Designing a helical minibinder against YtxJ

A site that mixes exposed aromatic rings with charged and polar groups poses a chemical problem: a binder must cover the rings while compensating every polar group it strips of water. The target here was YtxJ, a bacillithiol system redox-active protein from Flavobacteriaceae, and the binder was a helical protein of 94 residues. All structures were computer predictions, and effects on binding were inferred from the modelled interfaces, with nothing measured.

Target sequence: MGLWDKLLGKEHETGREPDKPVFWKPLTERTQLDEIEAASYQQTQVIFKHSVSCGISSMAKRRFEKTAGDLADQIRFHLLVIQHHRDLSNEIATRFQVWHESPQLLVLKDGKVVTHASHWQIEGVALDTYQ

Starting binder: NRQAKVIRNMRIILAQLRRIERKYKATTDPKAKLGSIIDGADQAEYLLDVALKNKVNRKLFRKSMKVIERLSKFAKKSKKFQKLYRLVKKEYNQ

Computed backbone of the complex, before any changes:
Amino acid sequence: MGLWDKLLGKEHETGREPDKPVFWKPLTERTQLDEIEAASYQQTQVIFKHSVSCGISSMAKRRFEKTAGDLADQIRFHLLVIQHHRDLSNEIATRFQVWHESPQLLVLKDGKVVTHASHWQIEGVALDTYQ
Amino acid sequence: NRQAKVIRNMRIILAQLRRIERKYKATTDPKAKLGSIIDGADQAEYLLDVALKNKVNRKLFRKSMKVIERLSKFAKKSKKFQKLYRLVKKEYNQ
């Protein structure tokens, strides 16, 4: 992945308005985990652990975004970039007792991870059933 | 303190690497094996980066390198991992 190839072969494609969904809240701070856990008693919280060095992660994130946006009023979505916040990524694993995998989706309700999926399995999570 | 946090962090990474190795060995499904390779490369790169930046004690370093050497077969396609591995190994006088 690099700036180079995006510019040369994708001037038209990558220059398009990115469909960066506004529903992603960046997860970058440890204190946000406390907030997410507390908020999960009122509203379902989702953490997506994204790897910027993994094509599988990019594909999984894109496919997830196609259906997740419809639920943005009911579910709060948090995006962690693993390479930028590795210690926080591992803290999620110890706090919620779910082994770290990359990419990984975690769905939280009532202070607990009620489901998680990794790699190609992320696509199969029926997110609408966790509202 | 800072050194205690580094040791705790490396122990967590090592535990995850051991689990990843067990998952890799326990399945014959090609996609599951590939998932374990991805997870292993990710956590091995993290462990090496921590070790390089913090110059951890020799016992913890040697333990870490033993695990990484076992995992190197499925992380060998990562140019970043191979570069970090060589640097850490040289720095710690392997």

In the starting model, the binder's first helix lay against target W99 and E101. Its second helix reached target C54, I56, R86, the H100 to S102 loop, H119 and W120. Each variant carried one mutation and was compared with the parent sequence, meaning the best design up to that point.

1. Changing R to I at position 19, in the first helix, weakened predicted binding. The arginine had lain against target W99 while forming a salt bridge with target E101, and isoleucine kept only the tryptophan contact. Binder Q16 also lost touch with W99, and a new hydrogen bond from binder Q43 to target N90 apparently did not compensate. Arginine probably suited this spot because it offers both a long nonpolar stem and a charged tip.

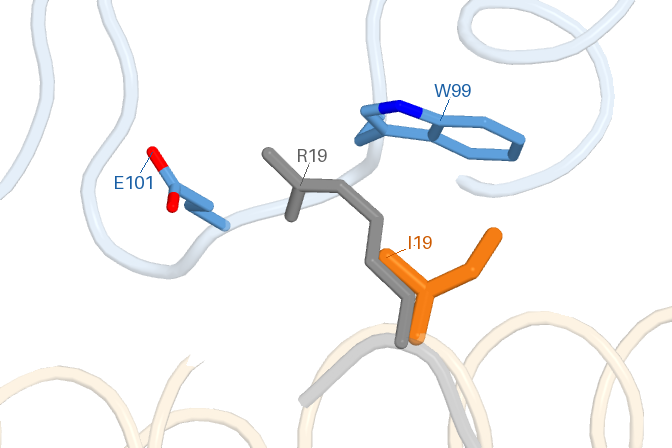
R to I at position 19 near target W99 and E101, with the old side chain gray, the new one orange and target residues blue. Dashes in these pictures mark polar contacts in a single prediction; some don't hold up in repeat predictions, and the text doesn't count them.

2. With K to D at position 31, in the second helix, predicted binding was essentially unchanged. The lysine had rested against target W120, whereas the shorter aspartate only grazed it. Neither that contact nor the positive charge seemed to matter much, and the parent sequence was kept.

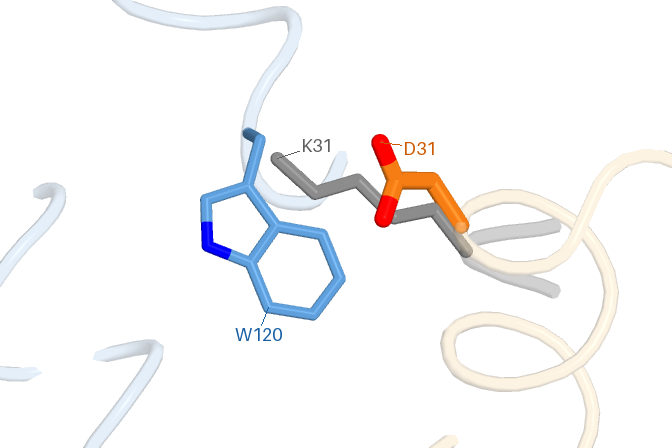
K to D at position 31, beside target W120.

3. Replacing D with F at position 39, also in the second helix, made predicted binding much weaker. The aspartate had hydrogen bonded to target H119 and the backbone of target S102, while lying against the like-charged E101. Phenylalanine is bulkier and cannot make those bonds, either of which might explain why the variant had no reliable modelled pose.

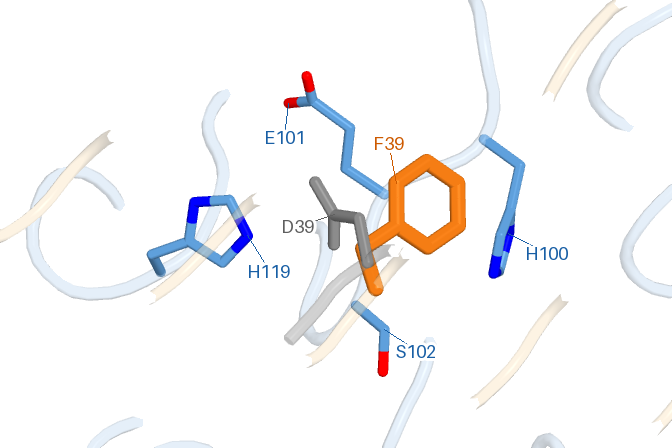
D to F at position 39, overlaid on the earlier design's pose with target H100, E101, S102 and H119.

4. Mutating A to V at position 41 strengthened predicted binding. Neither residue made a consistent contact with the target, so direct interactions did not explain the gain. The larger side chain may have helped seat the second helix within the binder. This variant became the parent sequence.

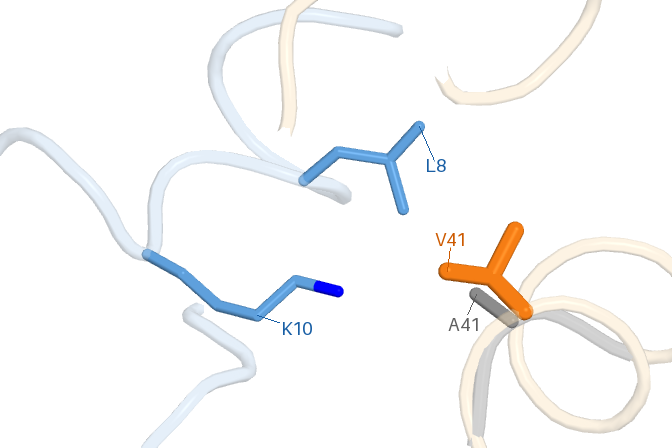
A to V at position 41, with the old binder overlaid on the new pose near target L8 and K10.

5. Predicted binding became far weaker with Y to L at position 46. In the parent sequence, this second-helix tyrosine lay against target R86 and hydrogen bonded to target D87. Leucine has neither a flat ring to set against arginine nor a hydroxyl, and the variant could not be placed with confidence. Either feature, or both, may have been needed.

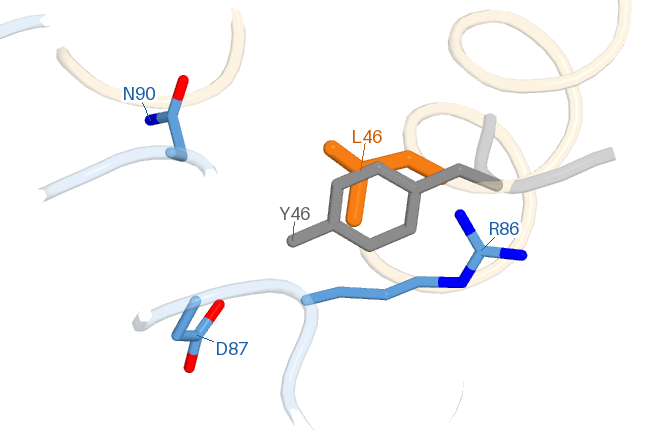
Y to L at position 46, with target R86, D87 and N90.

6. Substituting D with K at position 39 left predicted binding much weaker. On charge alone, lysine should have been a better neighbor for target E101, yet no dependable pose emerged. The aspartate's hydrogen bonds to target S102 and H119, which lysine cannot accept, plausibly outweighed the repulsion.

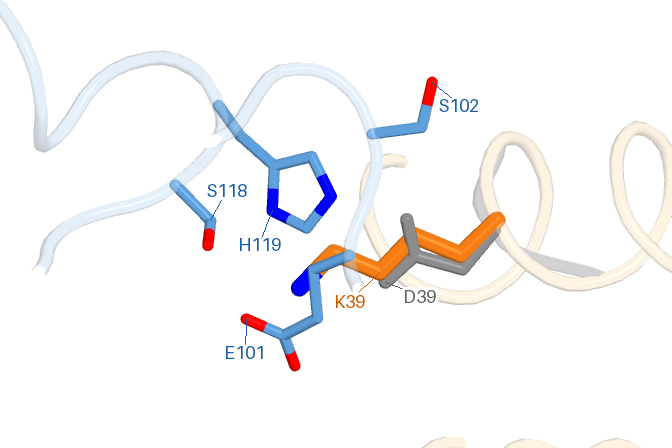
D to K at position 39, overlaid on the earlier design's pose with target E101, S102, S118 and H119.

7. Shortening Q to N at position 16, in the first helix, made predicted binding much stronger. Both amides touched target W99 and hydrogen bonded to the backbone of target H100. However, the pose shifted, bringing binder I12 against target T94 and binder A15 against W99. The shorter side chain may have let the helix settle closer while preserving its hydrogen bond. N16 joined V41 in the parent sequence.

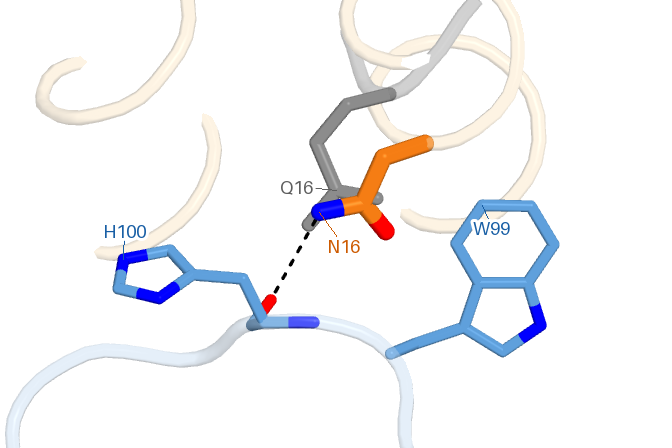
Q to N at position 16, with target W99 and H100.

8. Exchanging A for E at position 32 made no real difference to predicted binding. Although it belonged to the second helix, this position had no lasting contact with the target before or after, so the new charge presumably faced water. The mutation was not kept.

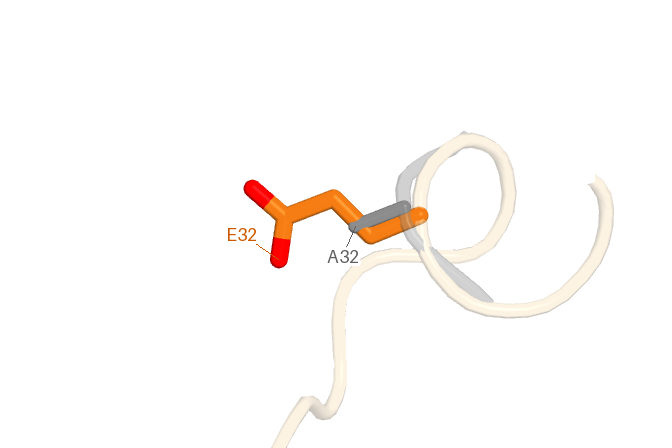
A to E at position 32, with no target residue near enough to draw.

9. After E to D at position 69, in the third helix, predicted binding stayed about level. Neither acid engaged the target, and trimming a side chain away from the interface while retaining its charge had little evident effect. The parent sequence stood.

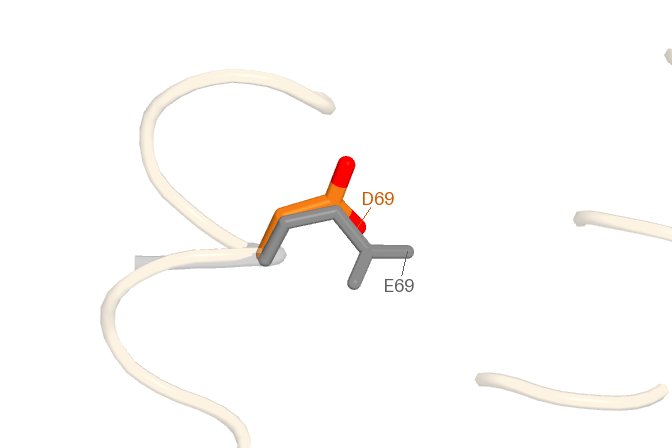
E to D at position 69, with no target residue close enough to show.

10. Changing D to R at position 39 sharply weakened predicted binding. Arginine could in principle pair with target E101, but it is long and donates hydrogen bonds, unlike the compact acceptor that had engaged target S102 and H119. As with lysine, the model found no trustworthy placement.

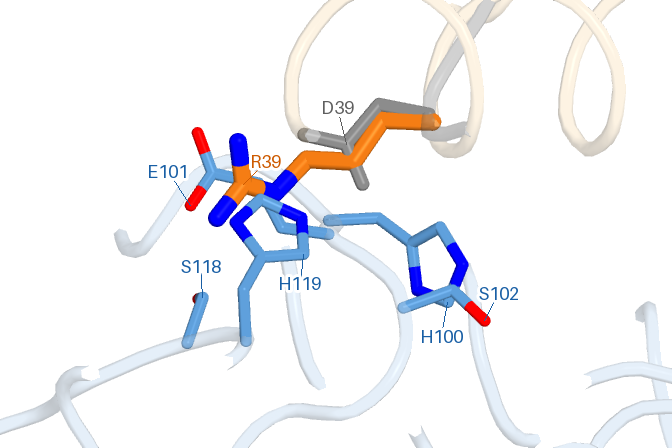
D to R at position 39, overlaid on the earlier design's pose with target H100, E101, S102, S118 and H119.

11. Trimming L to A at position 34, in the second helix, left predicted binding much as it was. Alanine still touched target W120, as leucine had, suggesting that a large hydrophobic side chain was unnecessary here. With nothing gained, leucine remained.

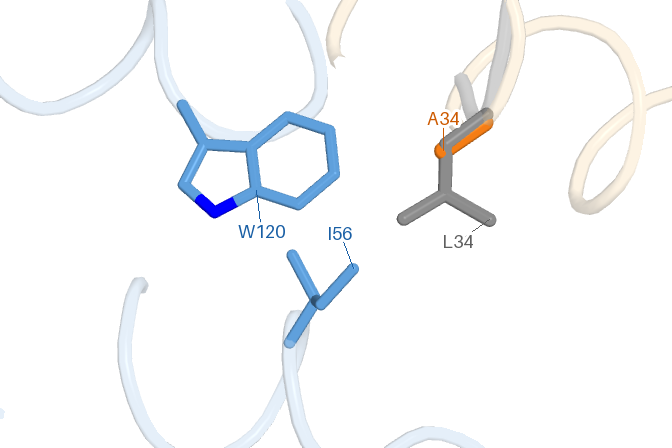
L to A at position 34, with target I56 and W120.

12. Reversing the charge with K to E at position 5 had no appreciable effect on predicted binding. This first-helix lysine had sat near the like-charged target R30, and glutamate turned that encounter into a salt bridge. Exposed ion pairs often contribute little because water competes for both partners, which may have applied here. Lysine was retained.

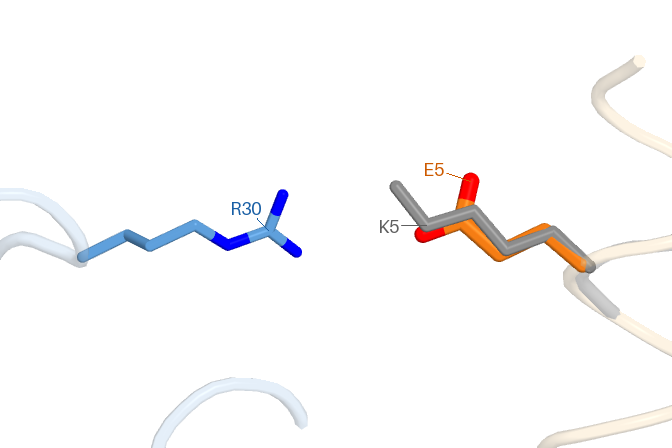
K to E at position 5, beside target R30.

13. Predicted binding held steady with I to V at position 13, in the first helix. Valine rested against target N90, which isoleucine had only brushed, but binder Y46 lost its own contact with N90. The two changes may have offset each other, and the mutation was not carried forward.

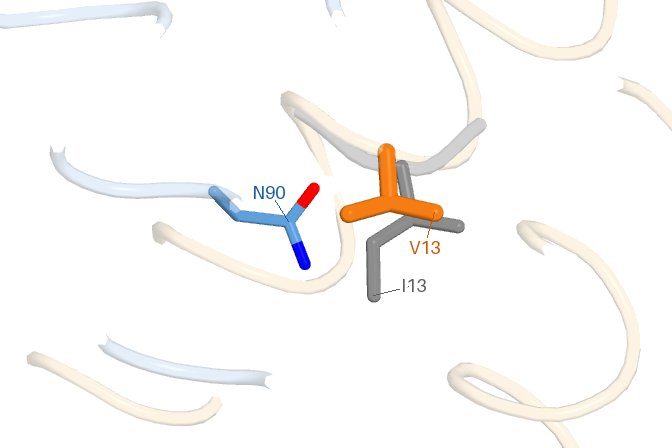
I to V at position 13, with the old binder overlaid on the new pose beside target N90.

14. The mutation D to Q at position 39 gave far weaker predicted binding. Glutamine removed the repulsion with target E101 and could still accept hydrogen bonds, yet its complex could not be modelled confidently. Polarity alone seemed insufficient, and the bonds to target S102 and H119 may have depended on aspartate's shorter reach or its charge.

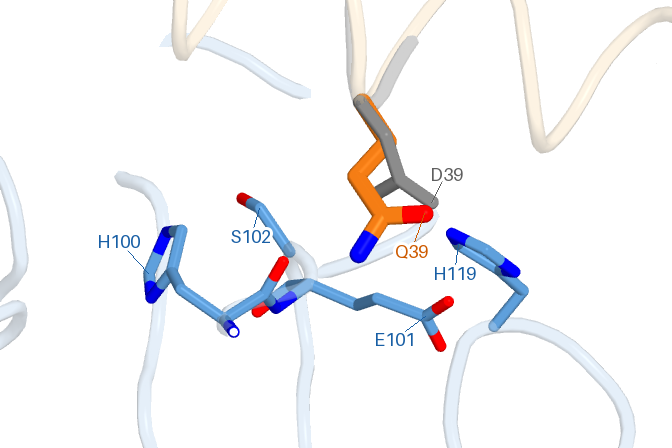
D to Q at position 39, overlaid on the earlier design's pose with target H100, E101, S102 and H119.

15. Going from I to V at position 38, in the second helix, scarcely altered predicted binding. Isoleucine had covered target C54 and I56, while valine reached only C54. The I56 contact thus appeared dispensable on its own, though the parent sequence kept isoleucine.

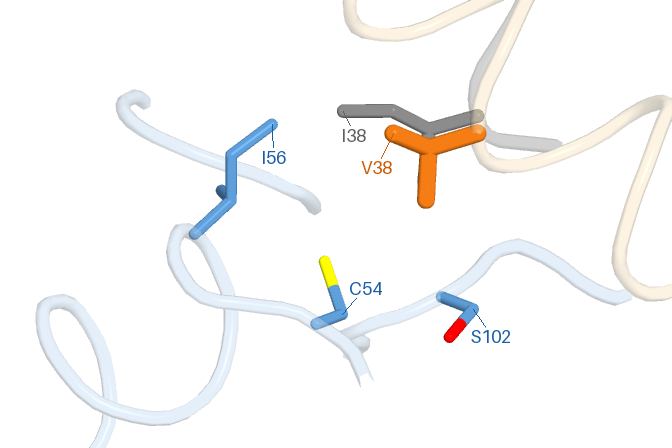
I to V at position 38, with target C54, I56 and S102.

16. Enlarging I to F at position 12 produced about the same predicted binding. The isoleucine had touched target T94, and the ring spread across target N90, A93, T94 and W99. The contacts did not explain why this broader coverage brought no benefit, and the mutation was set aside.

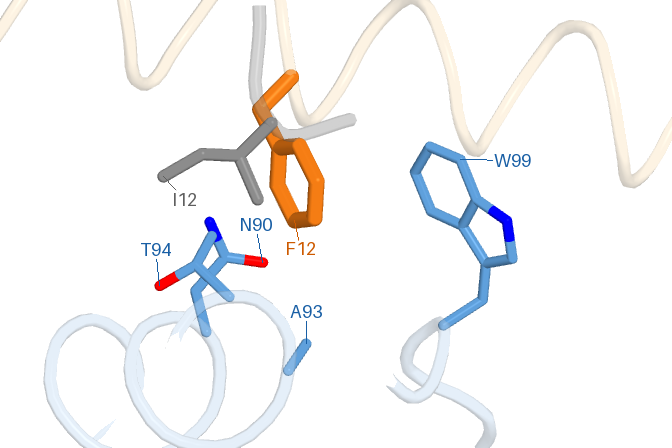
I to F at position 12, with target N90, A93, T94 and W99.

17. With D to W at position 42, predicted binding was much weaker. This second-helix aspartate had formed a salt bridge with target R86, hydrogen bonded to target H100 and touched target S102. Tryptophan lay against target I82, R86 and H100 without those polar bonds. Binder L34 also lost target W120, and binder I38 lost target I56, suggesting that the bulky ring pushed the helix out of place.

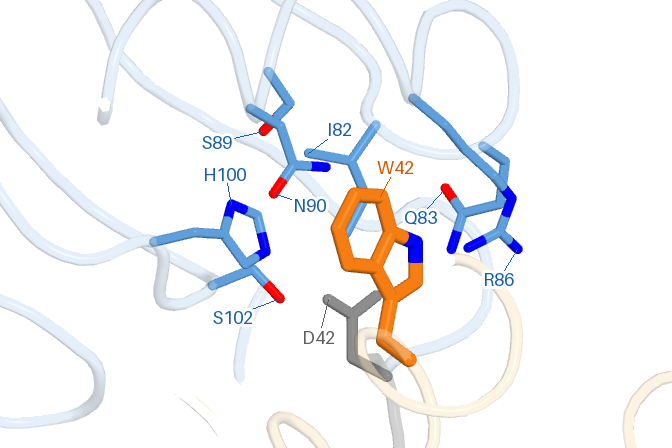
D to W at position 42, with target I82, Q83, R86, S89, N90, H100 and S102.

18. Swapping D for H at position 39 greatly weakened predicted binding, and the pose was left uncertain. Histidine can form hydrogen bonds, but its ring evidently did not stand in for the carboxylate at target S102 and H119. Every replacement tried here was both larger than aspartate and without its negative charge, so size and charge could not be separated as causes.

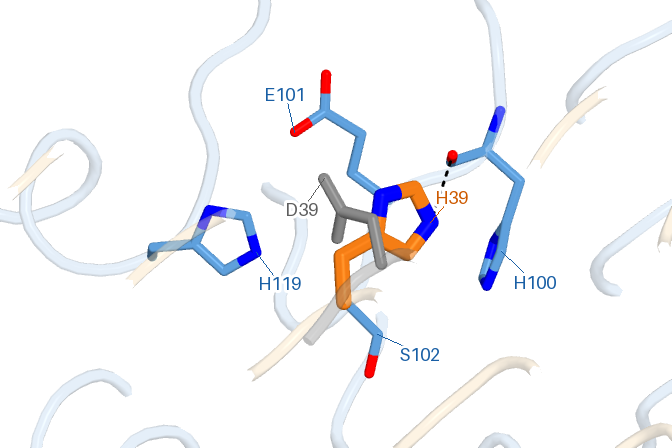
D to H at position 39, with target H100, E101, S102 and H119.

19. Replacing F with H at position 74, in the third helix, led to stronger predicted binding. Neither ring made steady contact with the target, but the pose shifted. Binder K5 gained a salt bridge and binder N9 a hydrogen bond, both with target D87, and binder I12 moved from target T94 to N90. Binder N16 lost its contacts with target W99 and H100. The effect was presumably indirect, perhaps through altered packing among the binder's helices, and the mutation was kept.

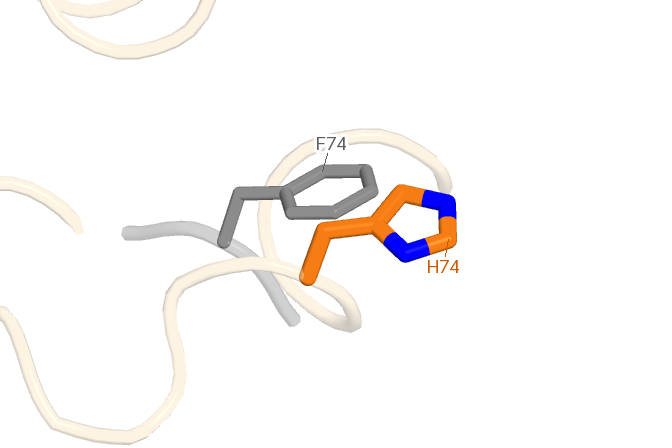
F to H at position 74, with the old binder overlaid on the new pose and no target residue within drawing range.

The best design overall combined A to V at position 41, Q to N at position 16 and F to H at position 74. Its interface was modelled with confidence, and its predicted binding was much stronger than that of the starting binder.

Final binder: NRQAKVIRNMRIILANLRRIERKYKATTDPKAKLGSIIDGVDQAEYLLDVALKNKVNRKLFRKSMKVIERLSKHAKKSKKFQKLYRLVKKEYNQ

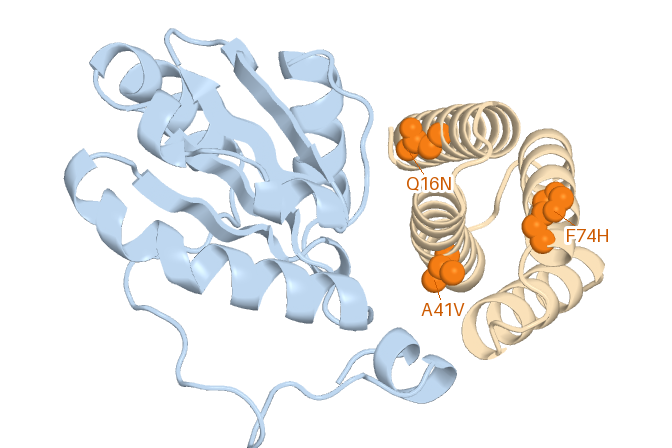
The final complex, with the target pale blue, the binder pale orange and side chains that differ from the start shown as orange spheres.

The predictions favored a polar core on the binder's second helix: aspartate at position 39 for target S102 and H119, aspartate at 42 for target R86 and H100, and tyrosine at 46 against R86. On the first helix they favored arginine at 19, spanning target W99 and E101. Asparagine at 16, valine at 41 and histidine at 74 probably helped through positioning, since none held a steady target contact in the final model.

Binder positions 31, 34 and 38, around target W120 and I56, tolerated smaller side chains individually. The final model also set binder E45 against target S53, Q83 and R86, binder L48, D49 and L84 against target W4, and binder L52 against target L3, though no variant tested these contacts.

The predictions argued against enlarging or neutralizing D39, even to relieve its apparent repulsion with target E101, and against replacing binder R19, D42 or Y46 with hydrophobic side chains that give up their polar bonds.